How does a small protein hold on to a site that is both oily and lined with backbone groups in need of hydrogen bonds? That is the problem posed by this site on HisP, the ATP-binding protein of a bacterial histidine transporter. Every structure and binding effect described here is inferred by computation, and none is measured.

Target sequence: MADKKQLQLLRTRLTMVFQHFNLWSHMTVLENVMEAPVQVLGLGKQEARQRAERYLDKVGIDQRARAKYPAHLSGGQQQRVSIARALAMEPEVLLFDEPTSALDPELVGEVLRIMQQLAEEGKTMVVVTHEMEFARHVSNQVIFLHQGLIEEQGPPAQLFDNPQSPRLRQFLSGALK

Starting binder, 63 residues: MEKKIKVVSVIFPEEGRSLAHLNEEQLARLLKRILSRLLSDEAVEVIEEIMEHLYERHERENQ

Structure prediction before any mutation:
């Protein structure tokens, strides 16, 4: 099983963005993004603040919002802060677990645009999503599951334009959003 | 050597399903398959425990 050294290495190389934001309600926006760089990476507070502000800029969270607590933000803003928090660890892999499924439809696009920008910058990303346009146009590989097991996988063109699995075919014919 | 896998999308056919609905073995197997190109074999072997802890903390903090 894992030892402490392996766990620490993985925690610095892979971060997650959750469906439900996972922001600490007792910390401000800025504090949420600074916390892991200070506690896990050992950065000084001034360096961690500068890093946090850089990533908050990247996800479009203005200066006025940075002193607020998560409860005062829209769901779209909270998810963008969650992305900035993940980015502040400067990980090798970002894992998104249904990052837009809990958002009102009008807020989905702002989160997807940030994710697309990250992909264009060459970030390595694993995205669990039902946003088919993202999977089709941004992904290099798509994996379709059935009951927790890989049913079909391959480049987007293969899965979306030439699906082999009957279940995937049925899904695509009926799951248009 | 250059890593070529940049963006992998994972699709659950059922609405409302996510990584949280996989059991530990399923999650570890899926992530090991996806991440084997990105992380050392040693690190991949421990991913199940890390993901389980992250999901349990997330569930508690948001429930």
């Amino acid at each position: 099983m894992a030892d402490k050294k392996q766990l620490q290495l993985l925690r610095t190389r892979l971060t997650m963005v959750f469906q439900h934001f996972n922001l600490w309600s007792h910390m401000t926006v800025l504090e949420n993004v600074m916390e892991a760089p200070v506690q896990v990476l050992g950065l000084g507070k001034q360096e961690a603040r500068q890093r946090a502000e850089r990533y908050l800029d990247k996800v479009g969270i203005d200066q006025r919002a940075r002193a607020k607590y998560p409860a005062h933000l829209s769901g779209g803003q909270q998810q963008r802060v969650s992305i900035a928090r993940a980015l502040a660890m400067e990980p090798e892999v970002l894992l998104f677990d249904e990052p837009t499924s809990a958002l009102d439809p009008e807020l989905v696009g702002e989160v997807l645009r940030i994710m697309q920008q990250l992909a264009e910058e060459g970030k390595t990303m694993v995205v669990v999503t039902h946003e088919m346009e993202f999977a089709r146009h941004v992904s290099n590989q798509v994996i379709f599951l059935h009951q927790g097991l890989i049913e079909e996988q391959g480049p987007p063109a293969q899965l979306f334009d030439n699906p082999q699995s009957p279940r995937l075919r049925q899904f695509l014919s009926g799951a248009l959003k | 050597m250059e890593k070529k896998i940049k963006v992998v999308s994972v699709i659950f056919p059922e609405e409302g399903r996510s990584l949280a609905h996989l059991n530990e073995e399923q999650l570890a197997r899926l992530l090991k398959r996806i991440l084997s190109r990105l992380l050392s074999d040693e690190a991949v072997e421990v991913i199940e425990e890390i993901m389980e802890h992250l999901y349990e903390r997330h569930e508690r903090e948001n429930q």

In the starting model, binder residues 7 to 11 form a strand that pairs with two target strands, one around Val127 and the other around Ile143. Two binder helices cover the neighboring surface. Below, target residues are marked as such, and all others belong to the binder. Each variant is made from the best design so far, the incumbent, and compared with it.

What happens with Ile5Leu and Val10Thr?

Result: The pair is computed to be strongly unfavorable and is dropped. In the incumbent, Ile5 only grazes the target, while Val10 rests against target Val128 and Leu145. The variant has no reliably predicted pose. A threonine hydroxyl may be costly among those nonpolar neighbors, though the two edits are not separated.

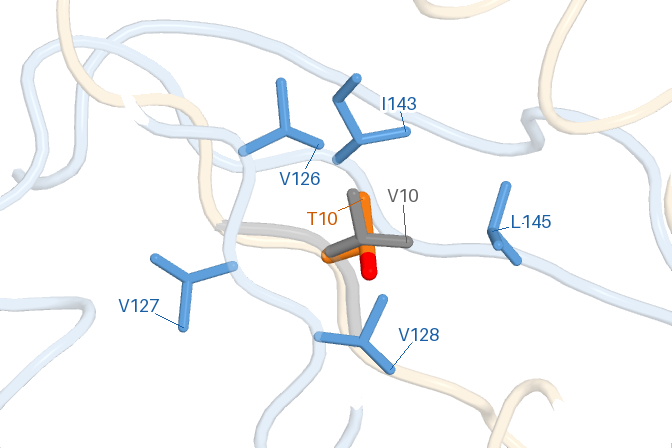
Val10Thr with target Val126, Val127, Val128, Ile143 and Leu145, showing the old side chain in gray, the new in orange and target residues in blue. Throughout, dashed lines are the polar contacts of just the one model drawn; the text goes by what most predictions agree on, which may be fewer bonds.

How does the binder respond to Phe12Leu and Glu42Gly?

Result: This variant is computed to be favorable and becomes the incumbent. Just past the strand, Leu12 keeps the backbone hydrogen bond to target His130 and the contact with target Leu145, but gives up target Val128. Loop position 42 has no lasting contact before or after. The contacts do not explain the gain.

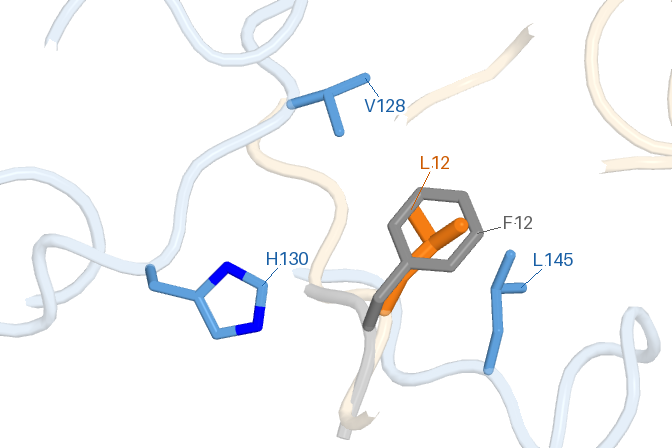
Phe12Leu beside target Val128, His130 and Leu145.

What do Arg33Ala and Leu35Met do in the first helix?

Result: Their effect is computed to be about neutral, so the incumbent stays. Position 33 nearly loses target Ile150, and position 35 trades packing against target Val93 for glancing contacts. New contacts elsewhere, Leu12 with target Val128 and Leu22 with target Leu145, may compensate.

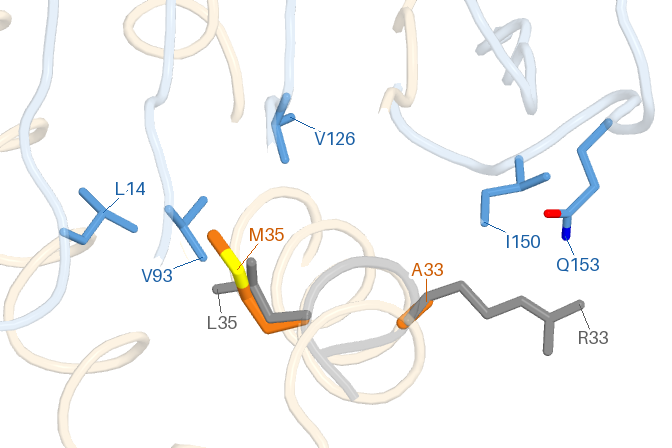
Leu35Met and Arg33Ala with target Leu14, Val93, Val126, Ile150 and Gln153.

What if the strand carries Val7Asn, Ser9Val and Val10Thr?

Result: The combination is computed to be unfavorable and is not kept. The strand slips by one residue. Val8 takes over Val7's place against target Ala119, Met125 and Ser139, while Thr10 inherits Ser9's hydrogen bond to target Ser139. Asn7 and Val9 now pair with the target's Met125 backbone, and Lys6 loses that pairing. The slip plausibly occurs because the pattern of valine, spacer and hydroxyl has moved one position along.

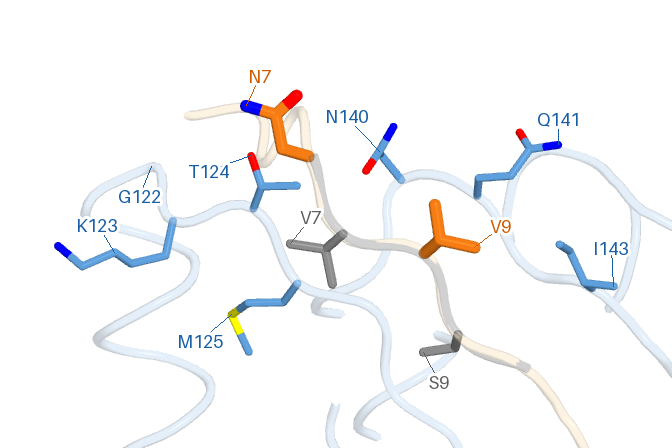
Val7Asn and Ser9Val with target Thr124, Met125, Asn140, Gln141 and Ile143.

How do Glu45Leu and Glu49Tyr fare in the second helix?

Result: They are computed to be roughly neutral, leaving the incumbent in place. Leu45 settles against target Leu10, which the glutamate only brushes, and Tyr49 adds target Leu7 and Leu10 to an existing contact with target Arg11. The extra nonpolar contact brings no clear predicted benefit.

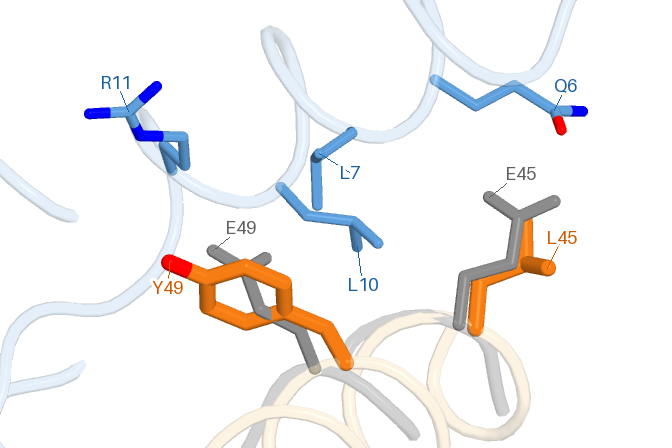
Glu49Tyr and Glu45Leu near target Gln6, Leu7, Leu10 and Arg11.

What comes of Lys6His with Arg57Leu?

Result: The change is computed to be essentially neutral and is not adopted. Just before the strand, His6 keeps the backbone bonds to target Met125 and Asn140, and exchanges a hydrogen bond to target Gly122 for ones to target Ala119 and Asn140. In the second helix, Leu57 lies against target Phe18 as arginine does. Both replacements seem to fill much the same roles.

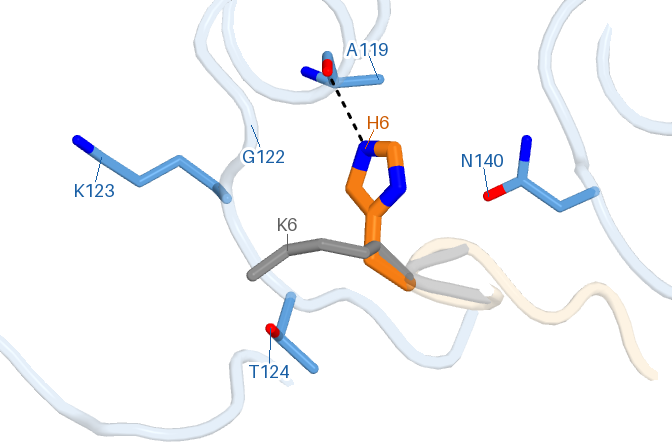
Lys6His among target Ala119, Gly122, Lys123, Thr124 and Asn140.

What is the effect of Leu38Val and Leu39Lys?

Result: Together they are computed to be highly unfavorable, and the incumbent stands. Where the first helix ends, Leu38 meets target Thr124, and Leu39 meets target Glu92 and Val93. The variant cannot be placed with confidence. Shortening one leucine and swapping the other for a charge may undo this packing, and valine is also a poorer helix former.

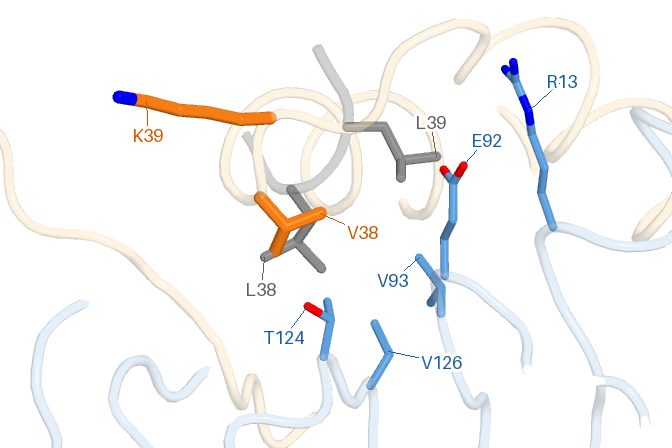
Leu38Val and Leu39Lys with target Arg13, Glu92, Val93, Thr124 and Val126.

How does the strand take Val10Met and Ile11Leu?

Result: These edits are computed to be unfavorable and are set aside. Both positions keep their backbone pairing, and Leu11 touches the same residues as isoleucine. Met10 exchanges target Leu145 for target Val126, which Ile34 loses. Methionine may crowd the helix, or the strand may miss its beta-branched residues, which favor an extended backbone.

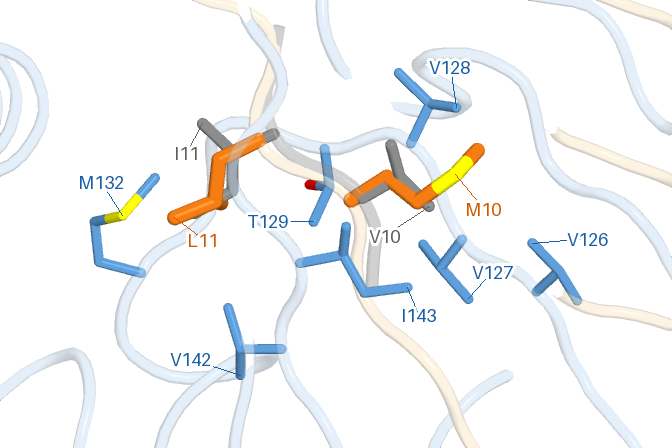
Ile11Leu and Val10Met with target Val126, Val128, Met132, Val142 and Ile143.

What about Ser9Val and Val10Thr, with Val7 left alone?

Result: This pair is computed to be strongly unfavorable and is discarded. No dependable pose emerges. The edits remove the hydroxyl that bonds to target Ser139 and introduce one beside target Val128 and Leu145, probably mismatching polarity on both faces of the strand.

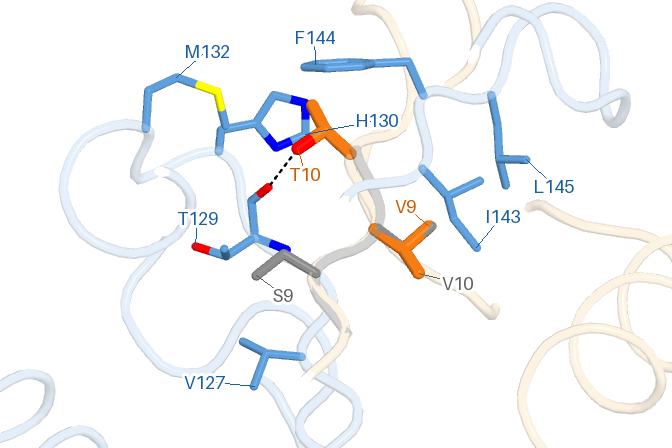
Val10Thr and Ser9Val with target Val127, Thr129, Ile143 and Leu145.

What follows from Ala20Leu, Ile34Met and Leu38Glu?

Result: The trio is computed to be very unfavorable, so nothing carries forward. In the incumbent, loop residue Ala20 skims target Asp97, Ile34 sits against target Val126 and Ile143, and Leu38 covers target Thr124. Burying a charge at position 38 is a possible cause, but with no trustworthy pose for the variant, blame cannot be assigned.

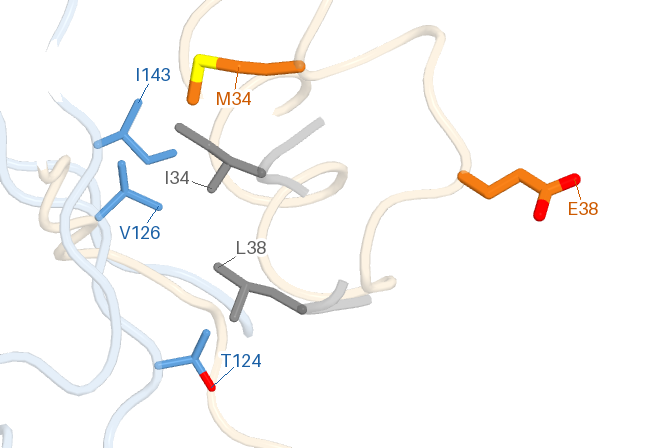
Ile34Met and Leu38Glu, laid onto the earlier design's pose, with target Thr124, Val126 and Ile143.

How do Ile34Leu, Leu39Phe and Arg57Glu work out?

Result: The variant is computed to be unfavorable, and the incumbent remains. Leu34 retains target Ile143 but loses target Val126, while Phe39 adds target Arg13. Glu57 leaves target Phe18 and only grazes target Arg11. Lost nonpolar packing may outweigh what the ring adds.

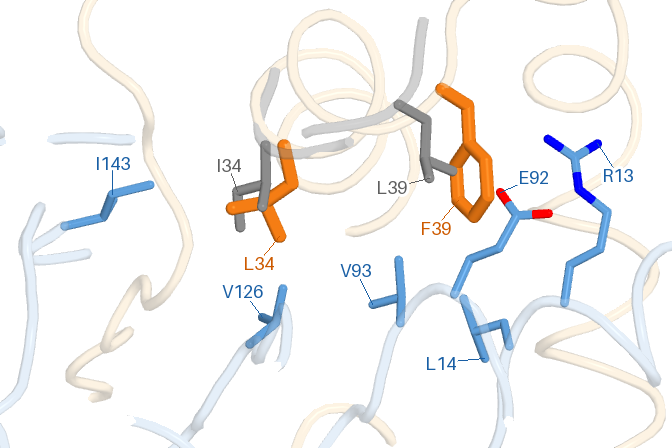
Leu39Phe and Ile34Leu with target Arg13, Glu92, Val93, Val126 and Ile143.

What do Val7Leu, Ile11Arg and Pro13Tyr bring?

Result: The set is computed to be strongly unfavorable and is rejected. In the incumbent, Val7 fits against target Ala119 and Met125, Ile11 sits among target Met132, Val142, Phe144 and Phe171, and Pro13 shares those two rings. The variant's placement is uncertain. Arginine's charge seems ill suited to that oily cluster, though added bulk at positions 7 and 13 could also matter.

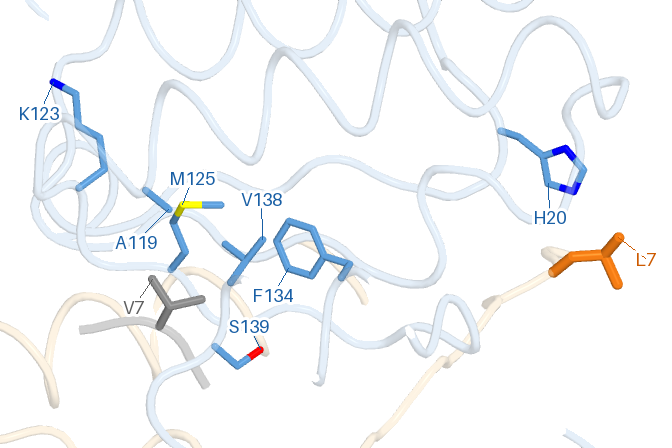
Val7Leu, laid onto the earlier design's pose, with target Ala119, Met125, Val138 and Ser139.

What happens when the helices carry Leu30Val, Arg37Met and Val46Leu?

Result: These edits are computed to be favorable, and all three enter the incumbent. Met37 turns faint contacts with target Gln141 and Gln153 into packing, and Leu46 does likewise with target Arg13. Val30 keeps target Leu145 but loses target Ile143, and Leu19 releases target Asp97. Closer packing along those long polar side chains may more than repay the losses.

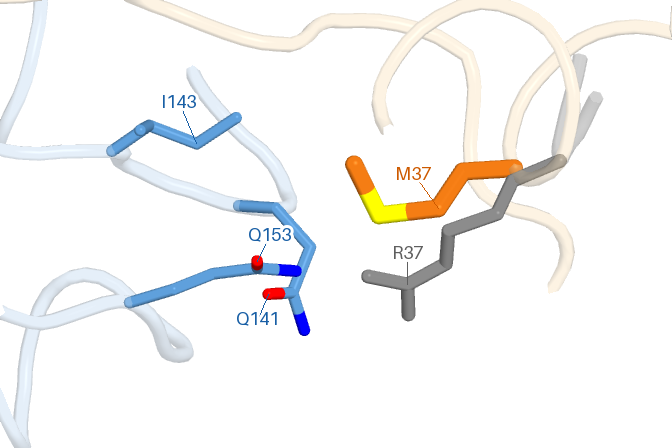
Arg37Met beside target Gln141, Ile143 and Gln153.

How does Glu15Pro fare alongside Arg57Glu?

Result: The pair is computed to be favorable, giving a new incumbent. This time Glu57 stays against target Phe18 and adds a hydrogen bond to target Asn22. Position 15 loses a faint touch on target His130, though proline may stiffen its loop. Since Arg57Glu also appears in an unfavorable variant, any benefit from it may depend on, or be masked by, the accompanying edits.

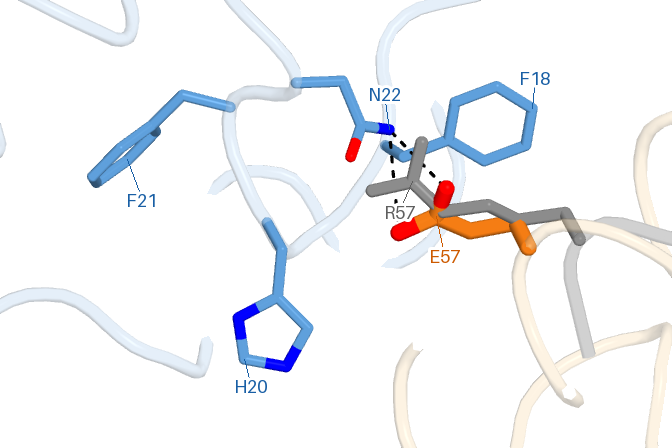
Arg57Glu with target Phe18, His20, Phe21 and Asn22.

What about Lys6Val, Ser9Val and Arg33Ala?

Result: Their joint effect is computed to be strongly unfavorable, and none is kept. Backbone pairing survives, but side-chain hydrogen bonds disappear: Lys6 to target Gly122 and Thr124, Ser9 to target Ser139, and Arg33 to target Gln153. Val9 gains packing against target Phe134, which apparently cannot make up for them.

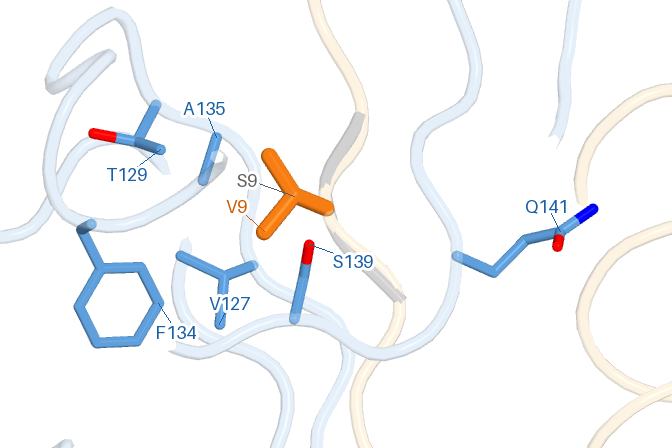
Ser9Val with target Phe134, Ala135, Ser139 and Gln141.

What do Val7Asn and Val10Thr do together?

Result: They are computed to be highly unfavorable, and the incumbent holds. Once more Val8 takes Val7's place against target Ala119 and Met125, and Thr10 leaves target Val128 and Leu145 to bond with target Ser139. Asn7 makes only backbone contact, with target Met125. The strand evidently can slip without Ser9Val.

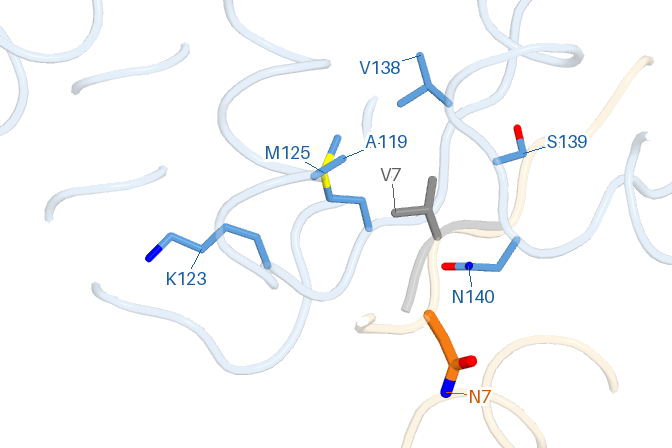
Val7Asn with target Ala119, Met125, Val138, Ser139 and Asn140.

What changes with Ile5Gly and Glu61Arg, near the binder's two ends?

Result: The outcome is computed to be about neutral, so the incumbent is retained. Gly5 trades packing against target Gln141 for a backbone bond to target Gly122, which Lys6 lets go. Arg61 stays against target His20 and adds a hydrogen bond to target Gln19. Gains and losses appear to cancel.

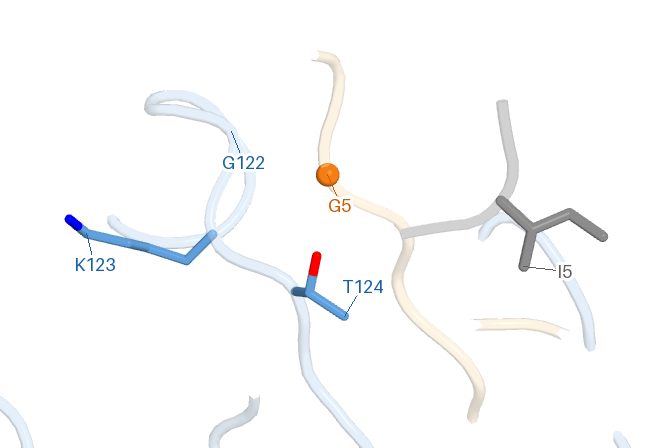
Ile5Gly, with the old binder laid onto the new pose, near target Gly122, Lys123 and Thr124.

The best design overall carries Phe12Leu, Glu15Pro, Leu30Val, Arg37Met, Glu42Gly, Val46Leu and Arg57Glu. It is computed to be far more favorable than the start, and its interface is predicted with confidence.

Final sequence: MEKKIKVVSVILPEPGRSLAHLNEEQLARVLKRILSMLLSDGAVELIEEIMEHLYEEHERENQ

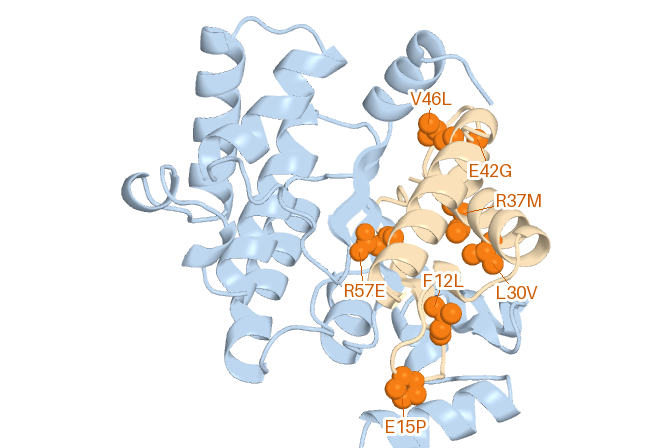
The whole final complex, with the target pale blue, the binder pale orange and side chains that differ from the start as orange spheres.

Above all, the predictions favor a strand held in register between the target's two strands. It has valines at positions 7, 8 and 10, a serine at 9 to bond with target Ser139, and an isoleucine at 11 for the cluster around target Phe144. At position 6, lysine and histidine both supply hydrogen bonds and appear acceptable.

Around the strand, they favor nonpolar packing from Ile34, Leu38 and Leu39, along with the combination of Val30, Met37 and Leu46. Glu57 can join packing against target Phe18 with a hydrogen bond to target Asn22. Positions 45, 49 and 61 seem tolerant.

The predictions argue against polar residues at 7 or 10, a charge at 11, 38 or 39, and stripping the hydrogen-bonding side chains from 6, 9 and 33 at once. Every variant containing Val10Thr or Ser9Val is computed to be unfavorable. Because the edits come in groups, these preferences for individual positions remain inferences.